Editing a nanobody against an Aphanomyces oxidoreductase

The target is the oxidoreductase FAD/NAD(P)-binding domain-containing protein from Aphanomyces.

Target sequence, possibly a single domain: MLGPQGSFGYSGVGTISLSPSVAARPVKDIAMVAAGSGITPMLTLINAVMRGSVFDTTKLTLIYCNRSPAHVIAKSTLAPLHNMFPGRFRWLNVLSTDGGGGGEKKEADDEDVKPFVVGSRLTRAMLEANLPPPSDQVCVVFCGPPSFDEFVGVELRALGYPWVHQF

Starting nanobody, numbered sequentially rather than by an antibody scheme: EVQLVESGGGLVQAGGSLRLSCAASGRTSSINAMGWFRQAPGKERTFVARISLSDGSTYYADSVKGRFTISRDNAKNTVYLQMNSLKPEDTAIYYCAAEVYYGKTSFYAYWGQGTQVTVSS

Modelled complex:
């Protein structure tokens, strides 16, 4: 799984490499699909893109899945980027906890976490509607628990993304 | 070392049909899926259709669903794209591509040289 030809690297200004034996390739968009602690490799990538060269115009989309607003971590990093750079960084929260029914009343509030979807798991329709369209200038990365990774990997390949990496 | 060769492109009137073929040769046992992408002038190469070589499942871009059909002949390592009800918006260079795994990465590592499809109104 972690052979030299399967690694992922960001070398700046929209350039991604898979391994020493595969030529680095430019992208215009990097999409990130994360659940829970799977955000950790995404934070590294976000920092490399957003705090790298001033000539780096790569756009980032993060779909971040958690059970409830209380489970969302890294708000102090993500919220400023989302608010200050809306043309370059989109942050979309998918939360399992239903905010309106007879169950638990916890839901994301507008100060720390603005929900995109509440009361649902991630679906193919959400990926299709909210990720950059599949093209040879788009790379999609994902990370989460095993069942999340299995689902997301299958759906992204089915949607035709020509470059998909699981952290 | 996989080589992909597309054929079947050409000029067709709107509403017409074409069938594209893609022959794969070389070290083809590593291929997980085959796909078609298309590129209009000045645009990125965008997804059209995919077929899994493991279970035969197929997937299509919304813009071609119901009009295009991808199929395969595993005995000949050949994949087809039947394109019906063609529209001028379908005009593009069509590329065959082969998906492989590198560890936890899936990547279309092999591409043909493309075949032109032109749909006149």
């Amino acid at each position: 799984m972690l052979g030299p030809q399967g690694s992922f690297g960001y070398s700046g200004v929209g350039t991604i490499s898979l391994s020493p034996s595969v030529a680095a390739r430019p992208v215009k968009d990097i999409a990130m699909v994360a659940a829970g602690s799977g955000i950790t490799p995404m934070l590294t990538l976000i920092n490399a893109v957003m705090r790298g060269s001033v000539f780096d115009t790569t756009k980032l989309t993060l779909i971040y899945c958690n059970r409830s607003p209380a489970h969302v971590i890294a708000k102090s990093t993500l919220a400023p980027l989302h608010n200050m750079f809306p043309g370059r960084f989109r942050w979309l929260n998918v939360l399992s906890t239903d905010g309106g029914g007879g169950g638990e009343k916890k839901e994301a509030d507008d100060e720390d976490v603005k929900p995109f979807v509440v009361g649902s798991r991630l679906t193919r329709a959400m990926l299709e509607a909210n990720l950059p369209p599949p093209s040879d200038q788009v790379c999609v990365v994902f990370c989460g628990p095993p069942s999340f990774d299995e689902f997301v990997g299958v759906e992204l390949r089915a949607l035709g993304y020509p470059w998909v990496h699981q952290f | 070392e996989v080589q992909l060769v597309e054929s079947g492109g050409g000029l067709v009137q709107a509403g017409g049909s074409l069938r594209l073929s893609c022959a794969a040769s070389g070290r083809t046992s590593s291929i997980n899926a085959m796909g078609w992408f298309r590129q209009a002038p000045g645009k990125e190469r965008t997804f059209v259709a995919r077929i899994s070589l493991s279970d035969g499942s197929t997937y299509y871009a919304d813009s071609v669903k119901g009009r295009f059909t991808i199929s395969r002949d595993n005995a000949k390592n050949t994949v087809y794209l039947q394109m019906n009800s063609l529209k001028p918006e379908d005009t593009a260079i069509y590329y065959c591509a082969a998906e492989v795994y590198y560890g936890k990465t899936s990547f279309y590592a092999y591409w043909g040289q493309g075949t032109q499809v032109t749909v006149s109104s």

Every structure and binding outcome here comes from prediction, not measurement.

The first mutant, p.Thr105Ser, is predicted to be comparable to the starting design, which remains the reference. In the binder's CDR3, Thr105 rests against target Leu18 and hydrogen-bonds to target His165. Serine keeps both interactions and also packs against His165, so the threonine methyl group seems to contribute little in this setting.

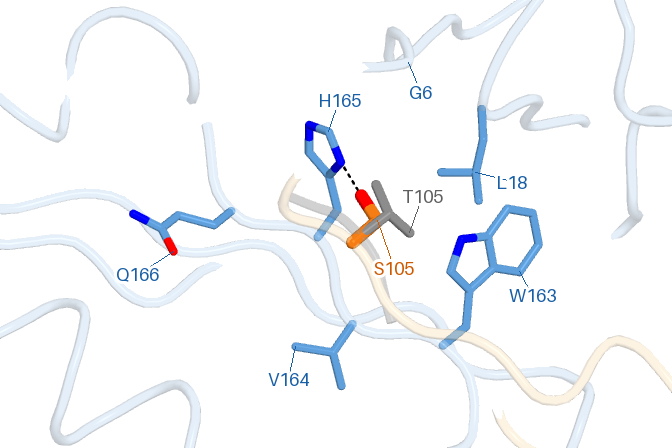
The p.Thr105Ser site, with the old side chain in gray, the new one in orange, and target residues including Leu18 and His165 in blue. The close-ups each come from a single predicted structure, whose polar contacts are dashed; only those that persist from model to model count as bonds in the text.

Our calculations indicate that p.Phe107Lys strongly disfavors complex formation, and the edit is dropped. The CDR3 phenylalanine lies against target Leu18 and Trp163, whereas the lysine mutant cannot be placed reliably on the target. There are no new contacts to interpret, but a charged amine is probably a poor substitute for a ring on this hydrophobic surface.

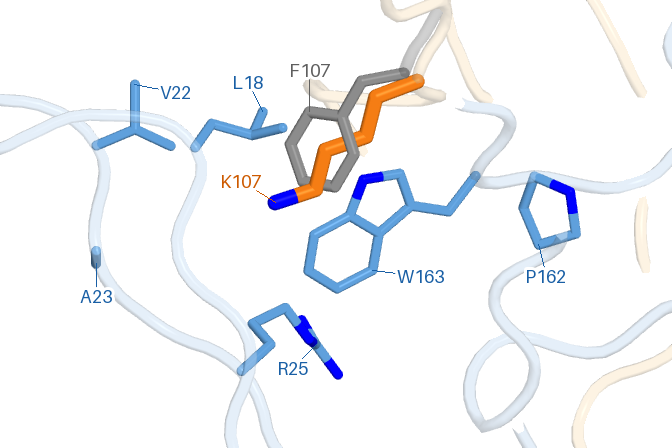
The p.Phe107Lys site with target Leu18, Val22 and Trp163.

The p.Tyr102Glu variant is predicted to bind more tightly than the reference, and replaces it. Tyr102 in CDR3 leans on target Val22, while glutamate instead hydrogen-bonds to Ser19 and Ser21 in the same target loop. A carboxylate is a good acceptor for serine hydroxyls, which plausibly explains the gain. Elsewhere, binder Thr46 and Arg50 pick up packing against target Ser135 and Ala158 respectively, binder Tyr59 gains a hydrogen bond to target Glu128, and binder Phe107 loses touch with target Leu18.

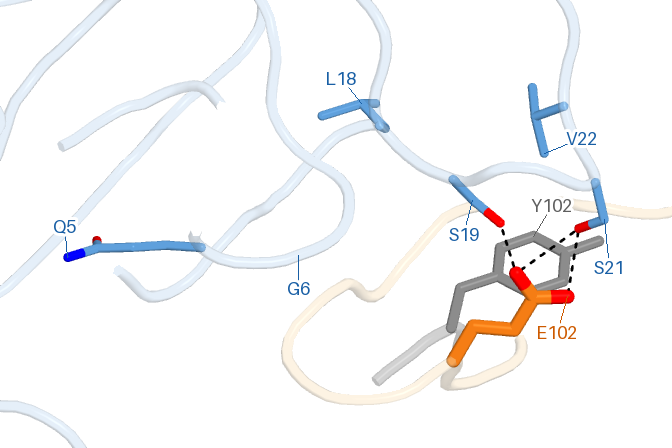
The p.Tyr102Glu site with target Ser19, Ser21 and Val22.

The binder with p.Tyr59Phe is modelled as a match for the reference, which stays unchanged. Removing this CDR2 hydroxyl removes the hydrogen bond to target Glu128, but the ring still covers target Ala158 and Leu159 and now meets Arg124. A few contacts elsewhere also lapse without evident cost. The hydroxyl appears dispensable when the ring is retained.

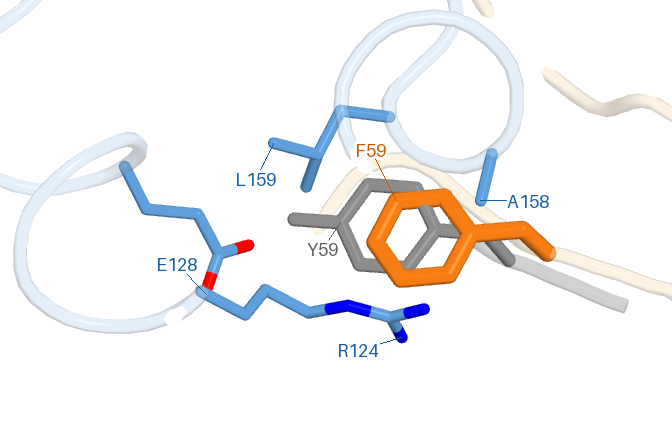
The p.Tyr59Phe site with target Arg124, Glu128, Ala158 and Leu159.

By our calculations, p.Arg50Lys is about neutral for complex formation, so it is not kept. Arg50 in CDR2 hydrogen-bonds to the backbone of target Arg157 and lies along that residue and Ala158, both in a helix. Lysine preserves the bond but gives up the packing. Binder Ser106 gains a hydrogen bond to target Arg157, perhaps offsetting this and the contacts lost by binder Thr46 and Tyr59.

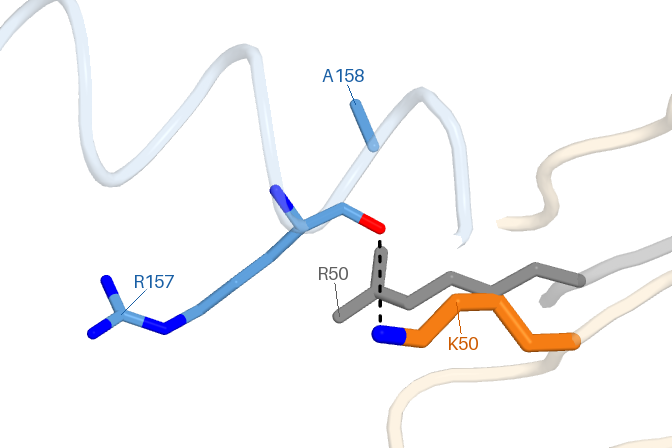
The p.Arg50Lys site with target Arg157 and Ala158.

The p.Thr105Tyr mutant is expected to bind less tightly than the reference and is set aside. In the reference, Thr105 hydrogen-bonds to target Ser7, His165 and the Leu18 backbone. Tyrosine trades all of this for packing against target Ser19. Its neighbors suffer too: binder Glu102 loses its bonds to target Ser19 and Ser21, and binder Tyr101 its bond to target Arg157. The ring is probably too large for the site.

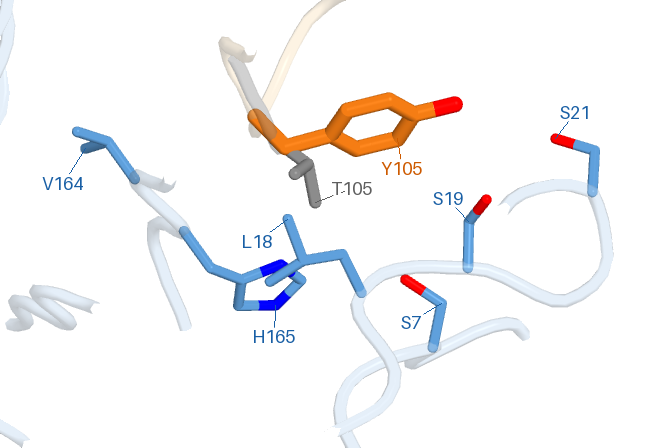
The p.Thr105Tyr site with target Ser7, Leu18, Ser19 and His165.

With p.Thr105Ser, now made alongside Glu102, the binder is predicted to be stronger than the reference, and the edit is carried forward. Serine holds the hydrogen bonds to target His165 and the Leu18 backbone, though not the one to Ser7, and binder Phe107 regains its contact with target Leu18. The same edit was neutral in the starting design, so the smaller side chain may help CDR3 settle only once Glu102 engages the target loop.

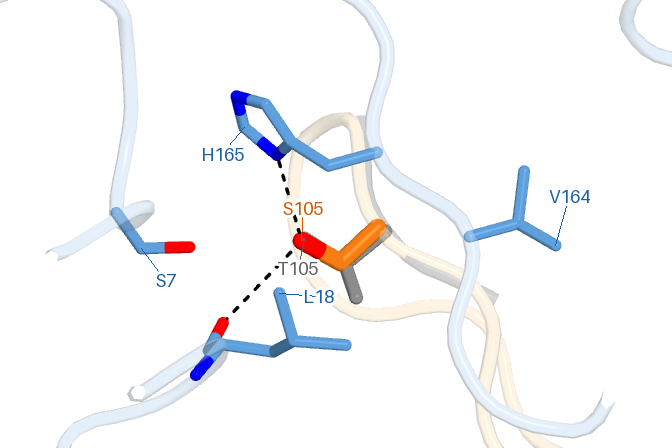
The p.Thr105Ser site with target Ser7, Leu18, Val164 and His165.

The calculations have p.Ser106Asp strongly disfavoring the complex, so serine stays. Binder Ser106 touches target Arg157 and pairs its backbone with that of Val164, in a target strand. Aspartate might look attractive beside an arginine, yet the mutant yields no dependable bound structure. One possibility is that a carboxylate cannot shed its water or find a suitable geometry so close to the paired backbones.

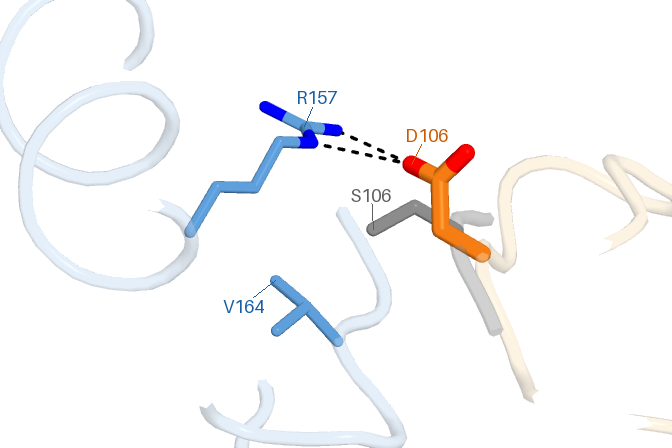
The p.Ser106Asp site with target Arg157 and Val164.

The p.Glu102His variant is predicted to bind far less tightly than the reference and is discarded. Glutamate bridges target Ser19 and Ser21, whereas histidine bonds to and packs against Ser19 alone, and binder Phe107 loses its own contact with that serine. Since tyrosine also fares worse than glutamate here, the loop seems to prefer a flexible carboxylate that spans the serines to a ring.

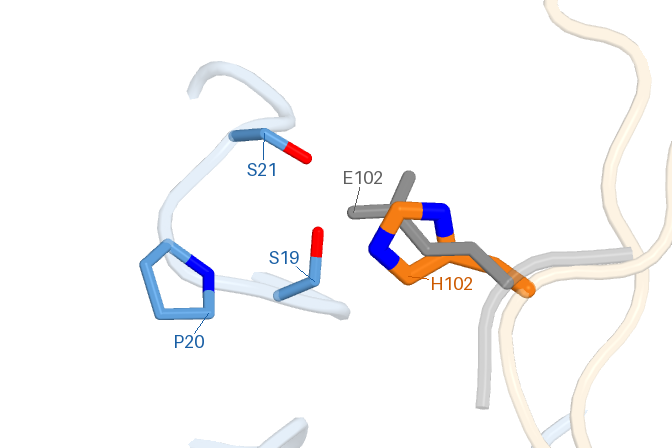
The p.Glu102His site with target Ser19, Pro20 and Ser21.

The binder carrying p.Ser105His is modelled as much weaker than the reference, which stands. Histidine lies against target His165 but makes neither of serine's hydrogen bonds, to that residue or to the target Leu18 backbone. Binder Thr46 and Phe107 also lose packing, and a new salt bridge from binder Lys65 to target Glu128 evidently does not compensate. Bulk again looks like the difficulty.

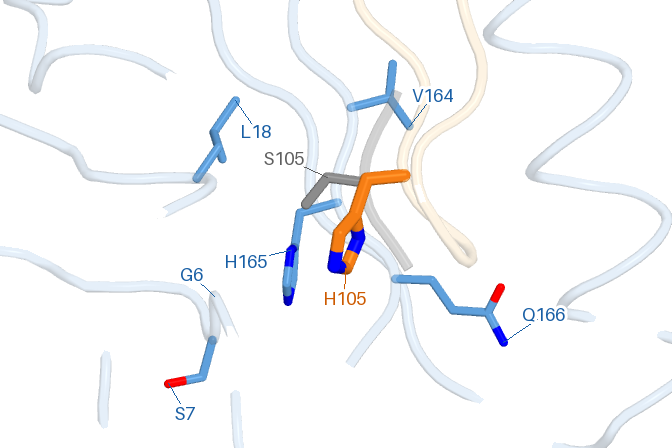
The p.Ser105His site with target Ser7, Leu18 and His165.

Our calculations suggest that p.Ser105Lys greatly disfavors association, and it is not retained. Lysine still bonds to the target Leu18 backbone and reaches target Ser7, but loses His165. Meanwhile binder Phe107 comes away from target Leu18 and Ser19, and binder Tyr101 loses its bond to target Arg157. Making hydrogen bonds is apparently not enough if a long, positive side chain unsettles the surrounding loop.

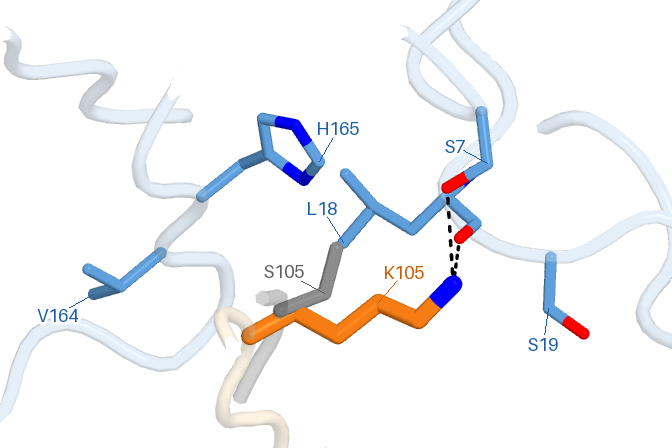
The p.Ser105Lys site with target Ser7, Leu18, Ser19 and His165.

The p.Tyr101Ile mutant is computed to bind more tightly than the reference and takes its place. Tyr101 in CDR3 both packs against and hydrogen-bonds to target Arg157, and isoleucine keeps only the packing. The positive charge of binder Arg50 also ends up near that arginine. A compact aliphatic group may fit better there, but the contacts themselves do not explain the improvement.

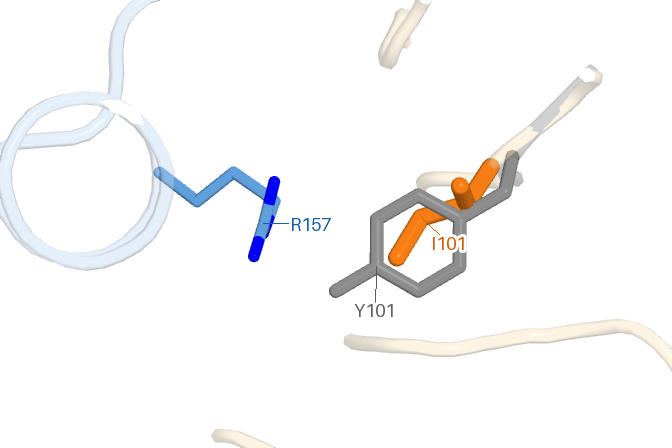
The p.Tyr101Ile site with target Arg157.

With p.Ser105Tyr, the binder is predicted to be far weaker than the reference, so serine is kept. Tyrosine hydrogen-bonds to target Ser19 and touches His165, but the bonds to His165 and the Leu18 backbone disappear. As with lysine, binder Phe107 leaves target Leu18 and Ser19. Tyrosine's poor showing in different backgrounds supports a size limit at this position.

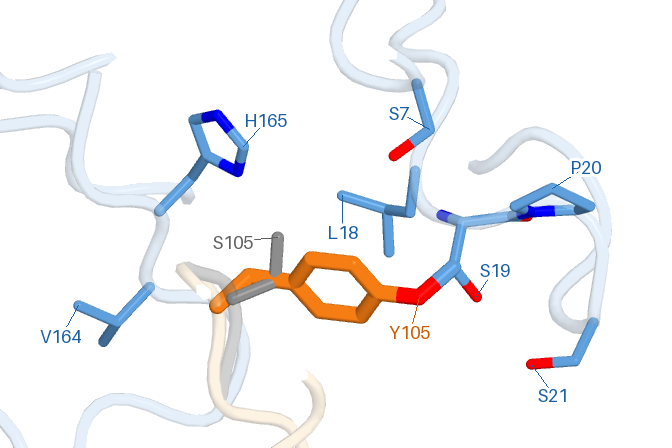
The p.Ser105Tyr site with target Leu18, Ser19 and His165.

In our calculations, p.Tyr108Ser works heavily against complex formation and is rejected. Tyr108 in CDR3 rests on target Pro162 and shares a backbone hydrogen bond with it. Serine makes no persistent target contact, and the nanobody docks differently. Serine has the same backbone groups to offer, so the ring's packing against proline is probably what holds this segment in register.

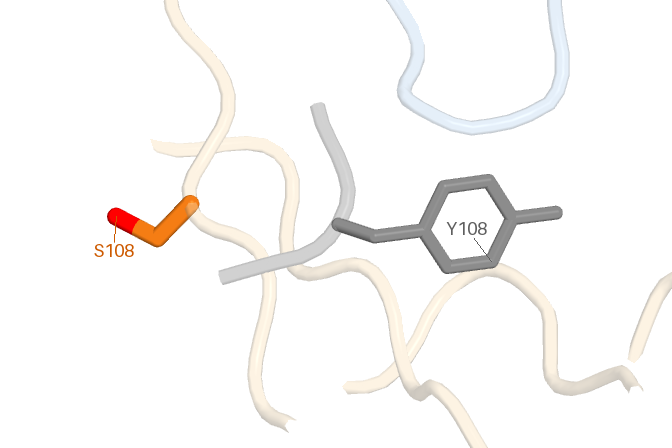
The p.Tyr108Ser site, with the reference binder superposed on the mutant.

The p.Phe107Leu variant is expected to bind about as tightly as the reference, which keeps its phenylalanine. The ring touches target Leu18, Ser19, Val22 and Trp163, while leucine reaches only Val22 and Trp163. Taken with the lysine mutant at this position, that suggests hydrophobic character matters more than aromaticity or covering the whole patch.

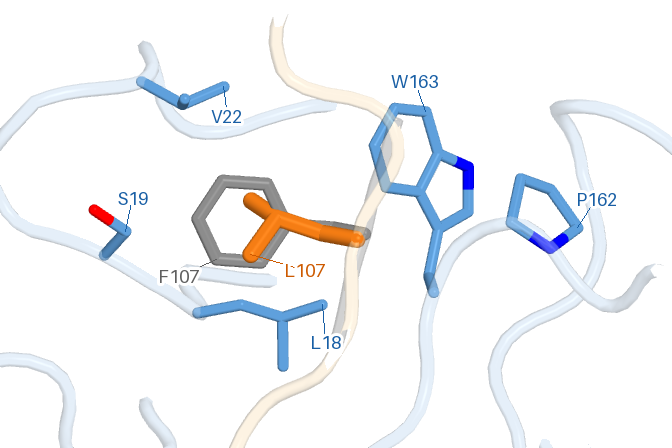
The p.Phe107Leu site with target Leu18, Ser19, Val22 and Trp163.

The binder with p.Ser106Tyr is modelled as weaker than the reference and goes no further. Tyrosine preserves the backbone pairing with target Val164 and the contact with Arg157, and adds packing against Val164. However, binder Arg50 loses its bond to the target Arg157 backbone and its contact with Ala158, and binder Thr46 leaves target Ser135. The ring may be making room for itself at their expense.

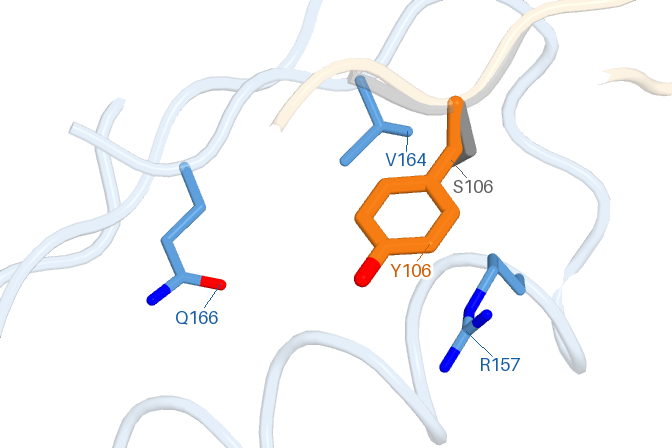
The p.Ser106Tyr site with target Arg157, Val164 and Gln166.

Our calculations find p.Ser105Asp roughly neutral toward complex formation, and the reference is unchanged. Aspartate gives up serine's bond to the target Leu18 backbone but keeps the one to His165, and adds bonds to target Ser7 and the Ser19 backbone. Binder Phe107 exchanges target Leu18 and Ser19 for Ser21. A short polar residue seems acceptable even when negatively charged, and lost Phe107 contacts alone are unlikely to explain the results with larger residues.

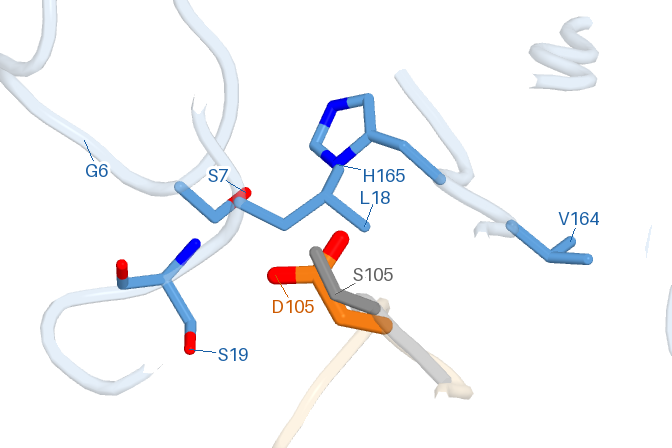
The p.Ser105Asp site with target Ser7, Leu18, Ser19 and His165.

The best design overall is p.Tyr101Ile+p.Tyr102Glu+p.Thr105Ser, with all its edits in CDR3, and it is predicted to bind far better than the starting nanobody.

Final sequence: EVQLVESGGGLVQAGGSLRLSCAASGRTSSINAMGWFRQAPGKERTFVARISLSDGSTYYADSVKGRFTISRDNAKNTVYLQMNSLKPEDTAIYYCAAEVIEGKSSFYAYWGQGTQVTVSS

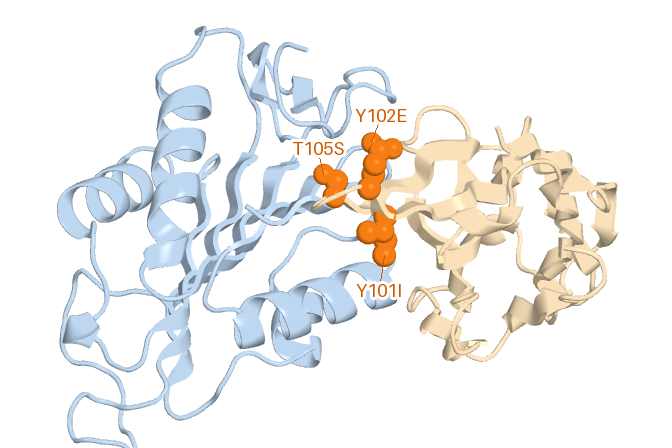
The final complex, with the target in pale blue, the binder in pale orange and the side chains of p.Tyr101Ile+p.Tyr102Glu+p.Thr105Ser as orange spheres.

The predictions favor a binder whose CDR3 runs alongside a target strand, with the backbones of Lys104, Ser106 and Tyr108 paired to target Gln166, Val164 and Pro162. The framework supplies further contacts that these mutants leave untested: binder Phe37 meets target Pro162, and binder Glu44 to Phe47 lie against the target loop from Pro134 to Gln137, with a salt bridge from binder Arg45 to target Asp136. In CDR2, lysine at 50 and phenylalanine at 59 are each tolerated.

Within CDR3, the preferred side chains are isoleucine at 101 against target Arg157, glutamate at 102 for target Ser19 and Ser21, and a small polar residue at 105, serine or aspartate, that can hydrogen-bond to target His165. Position 106 does best with serine, 107 with a hydrophobic residue against target Val22 and Trp163, and 108 with its tyrosine ring on target Pro162. The predictions argue against histidine or tyrosine at 102, long or bulky residues at 105, aspartate or tyrosine at 106, lysine at 107, and trimming 108 to serine.